Scientist: The target is chorismate mutase from Nocardiaceae: MSASIDFAAASFTRTDDADVTAAEHEIDAMHDEIERLDATILAAVERRNEVARTVGLAQAAQGRSASNVREMSALQRFGDLGQEGRTLGMLLLRMGRGRMAH

The starting minibinder is: MSAAARNFLSQPNVLVELMNDTDDRDDYRILLDLTEGMIVAIRAHQAAHGEDLDEIIRQYQAVADELRRRLA

A model of the two together, with the target as the first chain:
Amino acid sequence: MSASIDFAAASFTRTDDADVTAAEHEIDAMHDEIERLDATILAAVERRNEVARTVGLAQAAQGRSASNVREMSALQRFGDLGQEGRTLGMLLLRMGRGRMAH
Amino acid sequence: MSAAARNFLSQPNVLVELMNDTDDRDDYRILLDLTEGMIVAIRAHQAAHGEDLDEIIRQYQAVADELRRRLA
């Protein structure tokens, strides 16, 4: 009759709660990193908008062809992320060119 | 071919992809401005360096024509 229960204690330990808690902390750390990246992205976009508007004003006498070349290169780089990257690049250009709804 | 000319060659397809990613007229206006600015820049480069970029210019002109048609 082999109904007795045997436990081998080689390398196995009571880690069920610890494993869940460790996974939760790991996921929380990933969320924290995403939030830091989001803050960095937002700050970069805000600064990019300021610089793009300044460049636009400074380029008034020269025409926009030099800015257009740089804008195309940027769109090409964002396109490395695929269609969503192209969409992001277009949104950045729209914001940086200044919405003249005013 | 210069590095600048190689960059010009790759970009009409990017404009076509961008134009097909959207139906927003504000995006078409931006793309048209970009395309027209590229034509100006490529012509200036051709004049300064003597490179034959006429075929590249024709491709950008075709993109501009399509954008104008969509904006009409």

Every structure and binding verdict here comes from computation, not from experimental measurement.

For the first round, what happens to binding if we go with Glu17Lys/Asp21Glu/Asp33Ser in the binder?

Colleague: It is predicted to stay roughly unchanged, so the starting sequence remains the working design. In the binder's second helix, Lys17 replaces a salt bridge to target Arg86 with a like-charge pairing, while Glu21 keeps its own bridge to that arginine. In the third helix, Ser33 gives up salt bridges to target Arg64 and Arg97 and a hydrogen bond to target Asn68. The contacts don't explain why these losses cost so little.

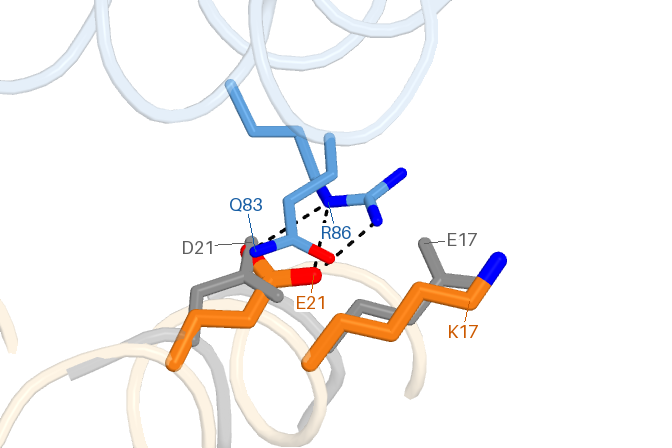
Asp21Glu and Glu17Lys beside target Gln83 and Arg86, with old side chains in gray, new ones in orange and target residues in blue. Only one of the repeated predictions is pictured each time, with dashes for its possible hydrogen bonds; the text counts only contacts that most of the models share.

Scientist: How does Glu17Gln/Leu18Pro/Leu31Tyr stack up against the working design?

Colleague: Far behind it in predicted binding, with no reliable placement on the target. Binder Leu18 normally rests against target Leu75, Arg86 and Met90, and binder Leu31 also touches that methionine. Proline could disrupt the second helix, and Gln17 cannot form a salt bridge, but the mutations' effects can't be separated here.

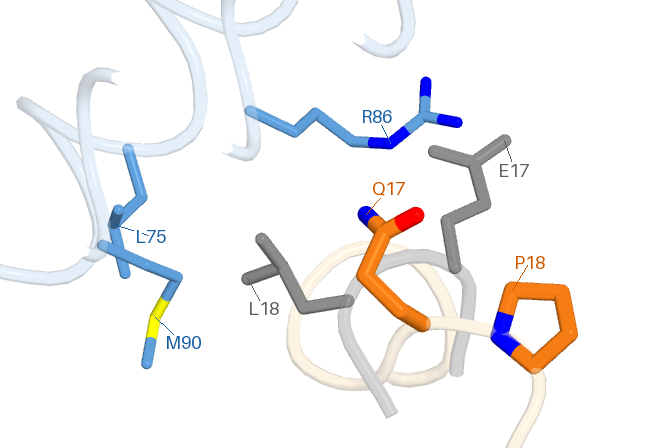
Leu18Pro and Glu17Gln near target Leu75, Arg86 and Met90, with the variant laid onto the earlier design's pose.

Scientist: Can you tell me whether Ile30Gln improves or worsens binding?

Colleague: It worsens predicted binding, and the docking becomes uncertain. Ile30, in the binder's third helix, lies against target Met90, Arg94 and Arg97. Arginine has a hydrocarbon stem beneath its charged tip, so this patch probably suits a compact nonpolar side chain better than a polar amide.

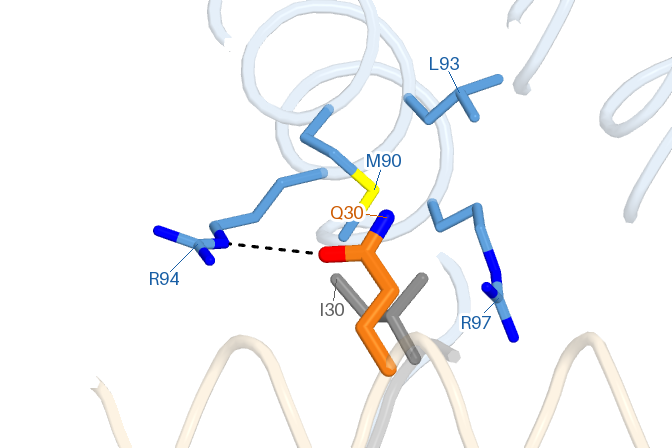
Ile30Gln with target Met90, Leu93, Arg94 and Arg97.

Scientist: Is Leu34Tyr likely to make the binder stickier?

Colleague: No, it is predicted to be far less sticky. One helical turn beyond position 30, binder Leu34 fits against target Asn68 and Glu71. With tyrosine, the model finds no convincing way to seat the binder, which suggests that the space doesn't accommodate a large, rigid ring.

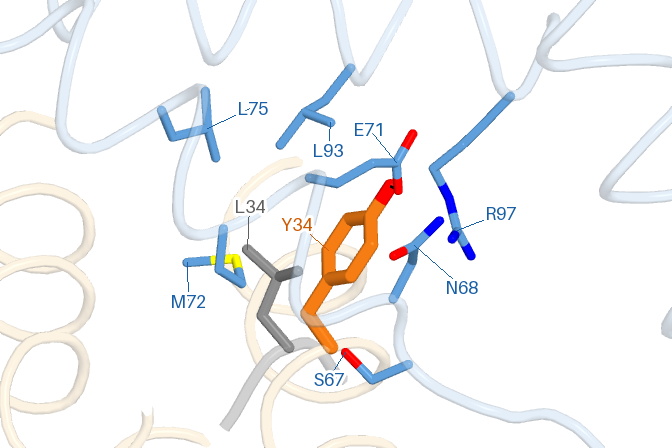
Leu34Tyr among target residues including Asn68, Glu71 and Met72.

Scientist: I'm thinking about Gln11His/Asp33Trp/Val40Ile. Worth it?

Colleague: Probably not; binding is predicted to fall. Trp33 lies against target Asn68, Arg97 and Met100 and makes a backbone hydrogen bond to that asparagine, but the aspartate's salt bridges are gone. His11, in a binder loop, loses glutamine's contact with target Met72 and hydrogen bond to target Gln76, and Ile40 no longer holds against target Ser65. Binder Phe8 and Ile30 pick up target Val69 and Leu93, respectively, apparently without making up the difference.

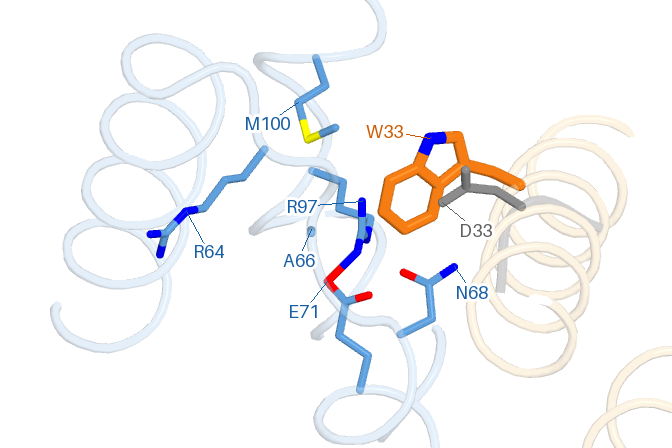
Asp33Trp with target Arg64, Asn68, Arg97 and Met100.

Scientist: Pick the right word for binding with Leu18Met/Gly37Ser/Val40Ala: stronger or weaker?

Colleague: Weaker, by prediction. Met18 keeps leucine's partners, target Leu75, Arg86 and Met90. Ser37 adds a hydrogen bond to target Asn68, which glycine only grazed, while the smaller Ala40 loses steady contact with target Ser65. We can't assign the drop to one mutation, but an extra hydrogen bond evidently doesn't guarantee a gain.

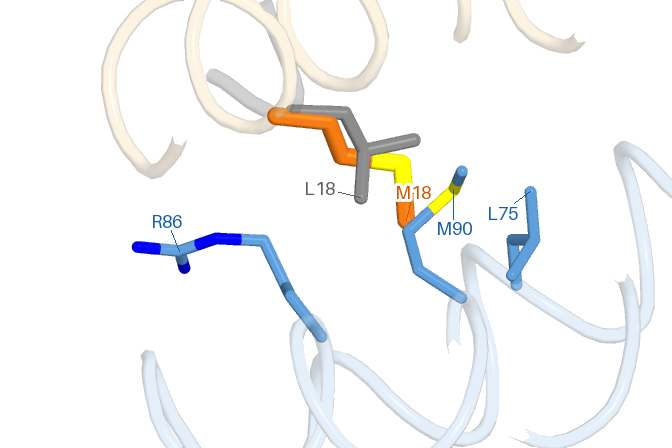
Leu18Met against target Leu75, Arg86 and Met90.

Scientist: What happens to binding with Leu31Tyr alone?

Colleague: It gets much weaker in the prediction, and the binder's position is unresolved. Leu31 sits in the binder's third helix against target Met90, a natural pairing of nonpolar side chains. Tyrosine may be too bulky or too polar there. This mutation could by itself account for the second round's decline, though that doesn't clear its companions.

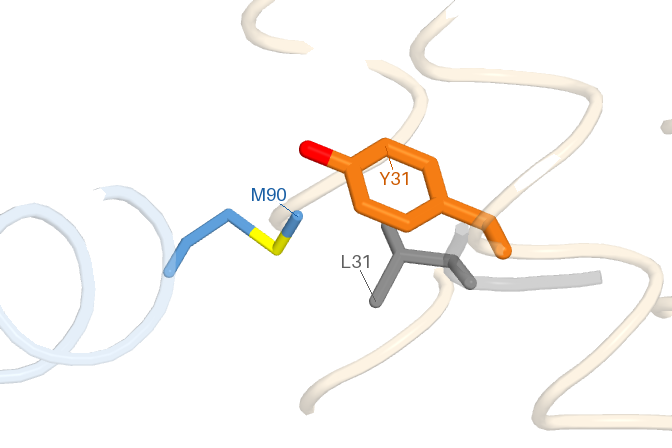
Leu31Tyr next to target Met90.

Scientist: How does Ser10His/Asp21Leu/Leu31Phe compare with the working design?

Colleague: Its predicted binding is far behind, with no trustworthy arrangement of the complex. The mutations replace binder Ser10, which hydrogen-bonds to target Gln76, remove the charge that pairs binder Asp21 with target Arg86, and put another ring at position 31. That fits a dislike of aromatics there, but doesn't isolate it.

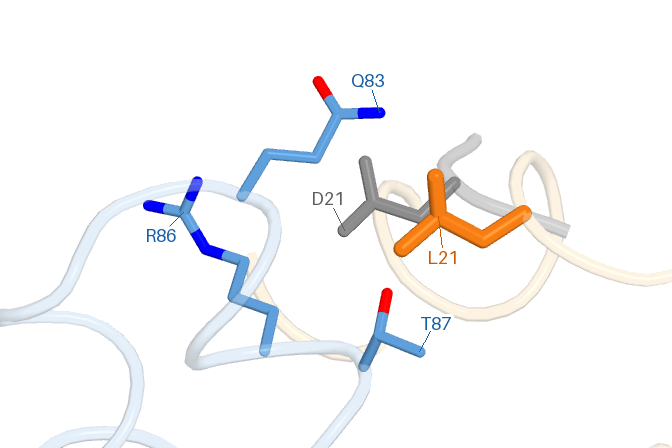
Asp21Leu near target Gln83, Arg86 and Thr87.

Scientist: Does Ser10Val/Leu18Pro/Leu34Phe improve or worsen binding?

Colleague: It sharply worsens predicted binding, and the model can't settle on a docking. Val10 lacks serine's hydroxyl for hydrogen bonding near target Gln76. Pro18 has no backbone amide hydrogen to support its helix, and Phe34 brings a ring to where leucine met target Asn68 and Glu71. Any of these could contribute.

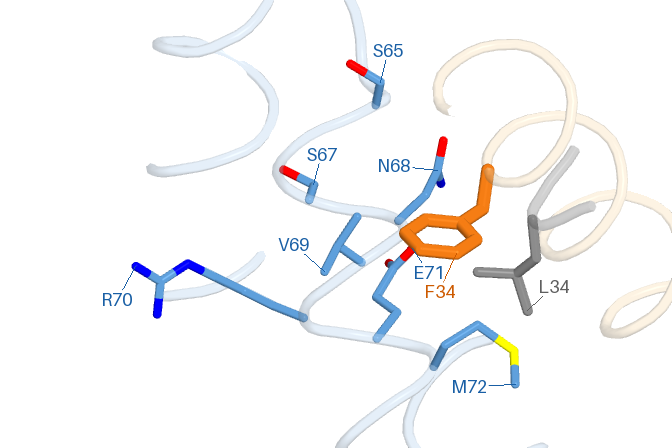
Leu34Phe near target Asn68, Glu71 and Met72, with the variant laid onto the earlier design's pose.

Scientist: Is Leu18Gln/Asp26Val/Asp27Leu likely to make it stickier?

Colleague: No, likely far less sticky, and the predicted placement is unreliable. Binder Asp26 and Asp27, early in the third helix, both form salt bridges with target Arg94, as does Asp24 in the preceding loop. This variant strips most of that acidic cluster and also puts a polar group where binder Leu18 met target Leu75 and Met90. Both changes plausibly mismatch the surface.

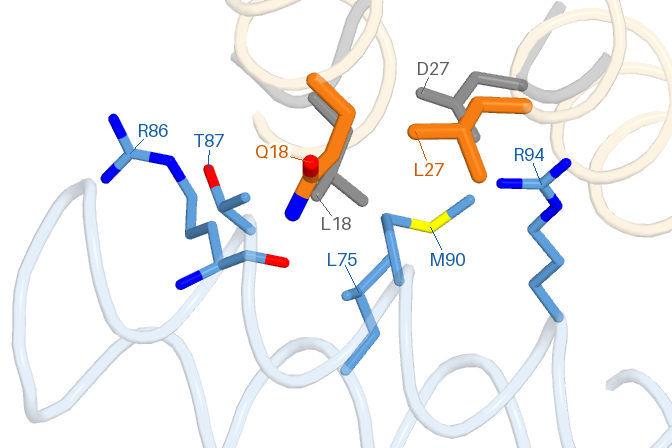
Leu18Gln and Asp27Leu with target Leu75, Arg86, Met90 and Arg94.

Scientist: And Asp27Leu on its own, is that worth it?

Colleague: Probably not; predicted binding falls, though less than with the triple mutation. Leu27 still touches target Met90 but cannot form the salt bridge to target Arg94. Binder Asp33 also loses its hydrogen bond to target Asn68. The charge at position 27 seems useful even with other aspartates nearby.

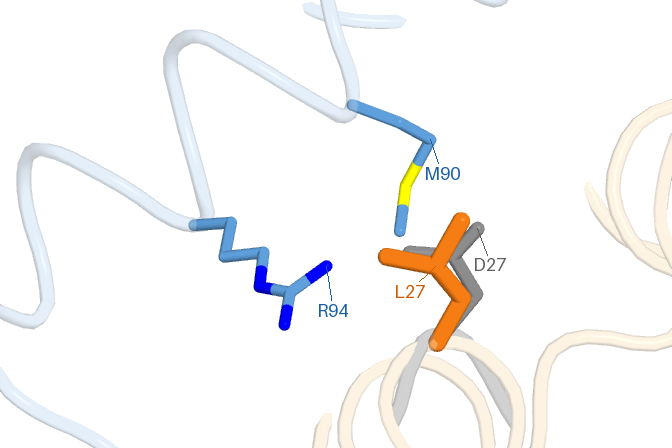
Asp27Leu beside target Met90 and Arg94.

Scientist: Stronger or weaker with Glu17Gly/Asp21Asn/Gly37Gln?

Colleague: Predicted to be much weaker, without a credible bound arrangement. Both binder acids that pair with target Arg86 disappear, whereas the first round kept one. Glycine may also loosen the second helix, and Gln37 adds bulk close to target Ser65 and Asn68. Their separate costs are unknown.

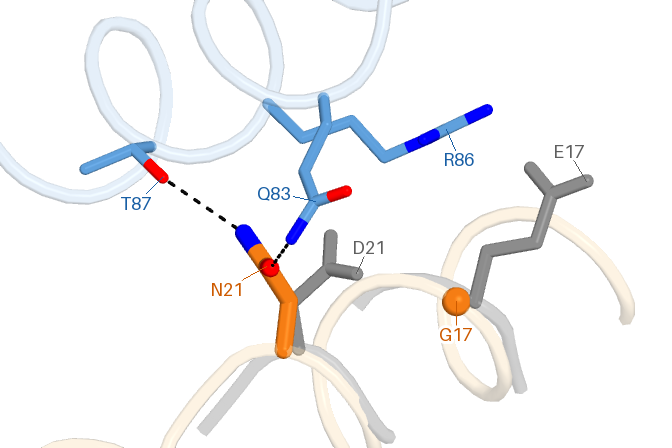
Asp21Asn and Glu17Gly near target Gln83, Arg86 and Thr87.

Scientist: What happens if we go with just Asp21Glu?

Colleague: Nothing much; predicted binding is about the same, and the working design stays as it is. Glutamate is a carbon longer but keeps the salt bridge to target Arg86 and the contact with target Gln83. Binder Val14 also gains a contact with target Leu75, to no evident benefit. Either acid appears to serve at position 21.

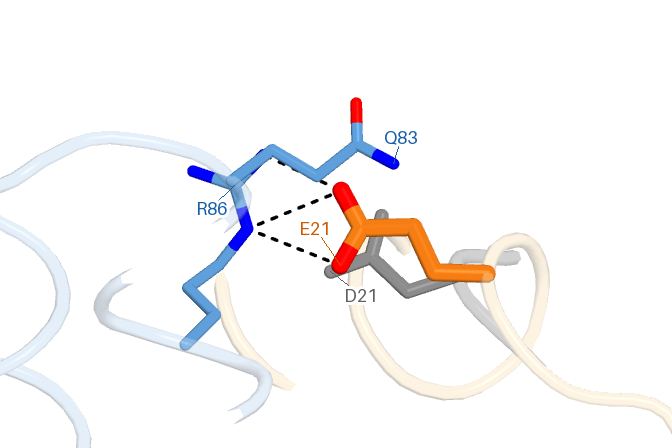
Asp21Glu with target Gln83 and Arg86.

Scientist: How does Leu31Glu stack up?

Colleague: Far behind the working design in predicted binding, with the pose in doubt. A carboxylate replaces the binder's hydrocarbon contact with target Met90, and burying an unpaired charge is costly. Taken with the tyrosine result, this suggests that position 31 needs both leucine's nonpolar character and roughly its size.

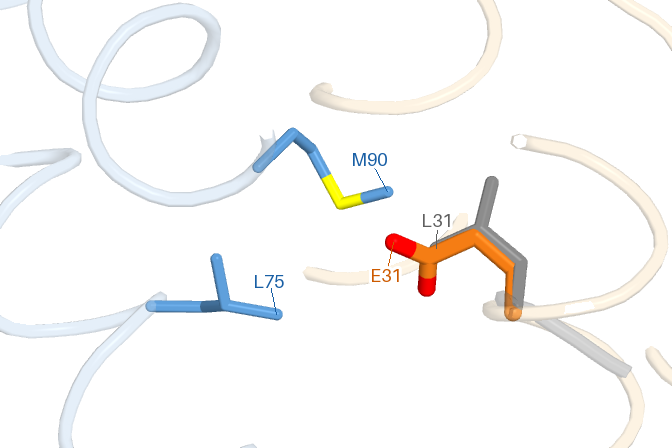
Leu31Glu near target Leu75 and Met90, with the variant laid onto the earlier design's pose.

Scientist: Would Leu18Ile/Asp21Leu/Leu34Asn improve or worsen binding?

Colleague: Worsen it greatly, according to the prediction, which gives no dependable complex. Ile18 keeps a nonpolar side chain where leucine met target Leu75 and Met90. Leu21, however, can't form a salt bridge with target Arg86, and Asn34 makes a hydrophobic packing position polar. Those look like the likelier causes, though none is isolated.

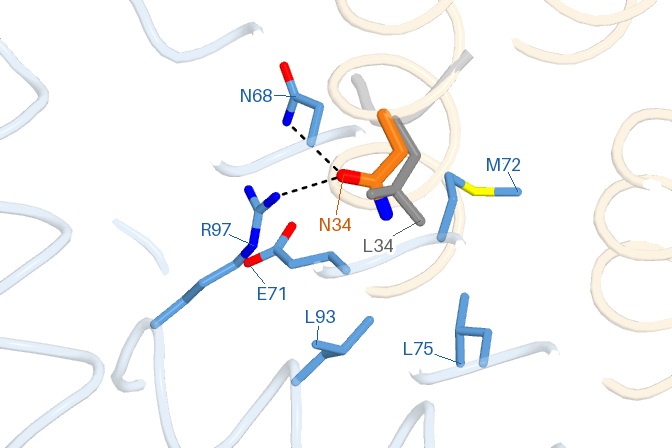
Leu34Asn among target Asn68, Glu71, Met72 and neighboring residues.

Scientist: Is Gln11Ile/Asp21Gln/Ile30Trp likely to be stickier?

Colleague: No, far less sticky by prediction, and how it would dock is unclear. Ile11 lacks the amide of the glutamine that hydrogen-bonds to target Gln76, and Gln21 has no charge to offer target Arg86. Trp30 is nonpolar but much larger than isoleucine, so it may crowd target Met90, Arg94 and Arg97.

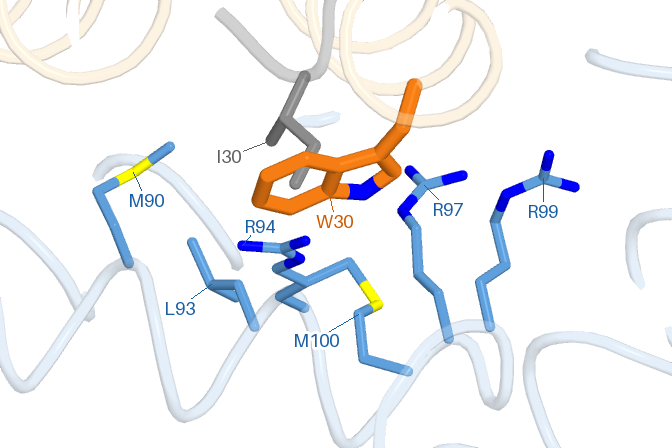
Ile30Trp with target Met90, Leu93, Arg94 and Arg97.

Scientist: I'm considering Asp33Gln. Worth it?

Colleague: Probably not; binding is expected to drop, and the placement becomes uncertain. Glutamine can't reproduce binder Asp33's salt bridges to target Arg64 and Arg97. Yet serine also removed that charge in the first round, alongside other mutations, with little net effect. Lost charge is therefore an incomplete explanation, and side-chain size may matter too.

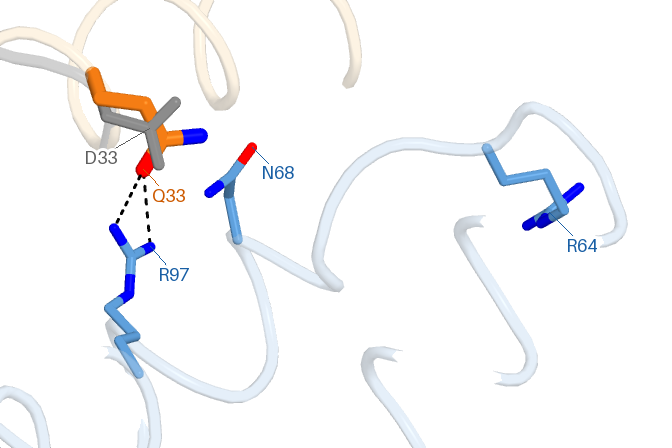
Asp33Gln near target Arg64, Asn68 and Arg97.

Scientist: Pick the word for Val14Leu: stronger or weaker?

Colleague: Stronger, in the prediction, so this becomes the working design. Val14, in the binder's second helix, touches target Met72 and Gln76. Leucine keeps those and extends to target Leu75 and Arg86. The extra carbon probably fills space that valine left open against a partly nonpolar surface.

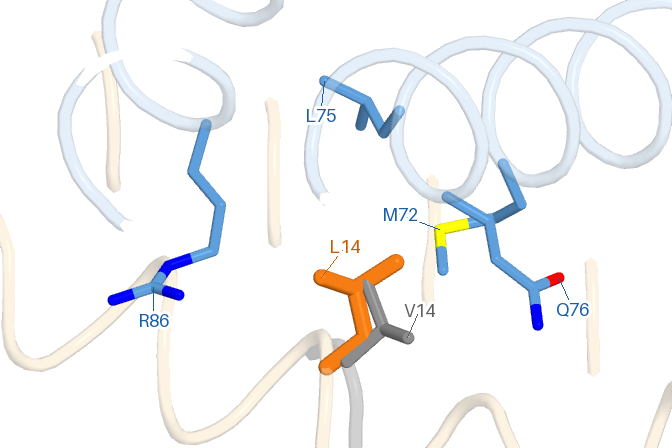
Val14Leu with target Met72, Leu75, Gln76 and Arg86.

Scientist: From there, what happens to binding with Leu14Ile/Leu18Ile/Leu34Ile?

Colleague: It is predicted to improve, and all three mutations join the working design. Ile14 and Ile18 keep the same target partners as the leucines, while Ile34 retains target Glu71 and Met72 but leaves target Asn68. Elsewhere, binder Asn7 gains a hydrogen bond to target Ser73, and binder Tyr60 meets target Met72 as binder Gln11 loses it. Isoleucine has leucine's size but branches nearer the backbone, so a subtly better fit is plausible. No single mutation can take the credit.

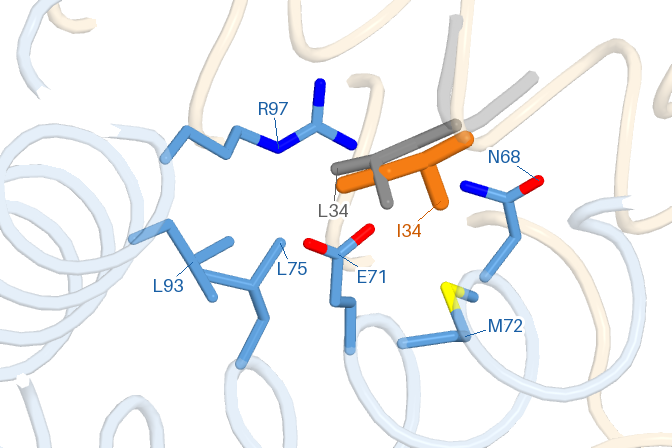
Leu34Ile among target Asn68, Glu71, Met72, Leu75, Leu93 and Arg97.

Scientist: Which design is best overall?

Colleague: That one, which carries Val14Ile/Leu18Ile/Leu34Ile relative to the start. Its predicted binding is far better than the starting design's, and its interface is modelled with confidence.

Its sequence is: MSAAARNFLSQPNILVEIMNDTDDRDDYRILLDITEGMIVAIRAHQAAHGEDLDEIIRQYQAVADELRRRLA

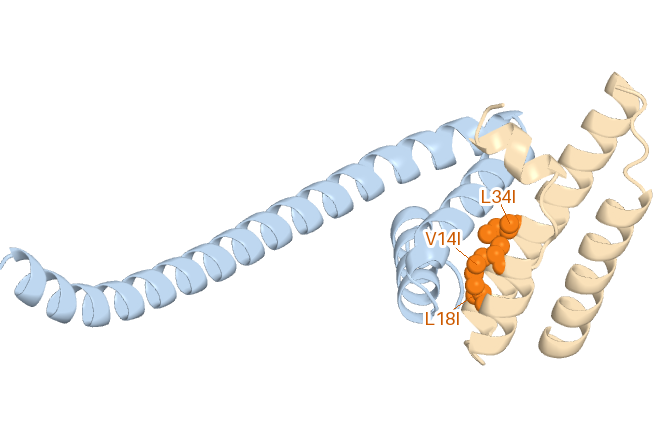
The whole final complex, with the target in pale blue, the binder in pale orange and side chains that differ from the start as orange spheres.

Scientist: So what does this target want from a binder?

Colleague: The predictions favor medium-sized aliphatic side chains on the binder's second and third helices, covering target Met72, Leu75 and Met90. That means leucine or isoleucine at binder positions 14, 18 and 34, with isoleucine at all three in the best combination, plus Ile30 and Leu31. Binder Leu15, Met38 and Tyr60 also gather around target Met72, though they are untested.

Around that core, the predictions favor acids facing the target's arginines. Binder position 21 takes aspartate or glutamate toward target Arg86, binder Asp24, Asp26 and Asp27 meet target Arg94, and binder Asp33 meets target Arg97. The charge at binder position 17 looks more negotiable.

They disfavor aromatic rings at binder positions 31 and 34, polar or charged replacements at 30 and 31, and leucine in place of Asp27. Proline at 18, tryptophan at 30 and uncharged residues at 21 also look risky, although they appear only in combinations. The predicted gains come from small adjustments to nonpolar size and shape that leave the acidic residues in place.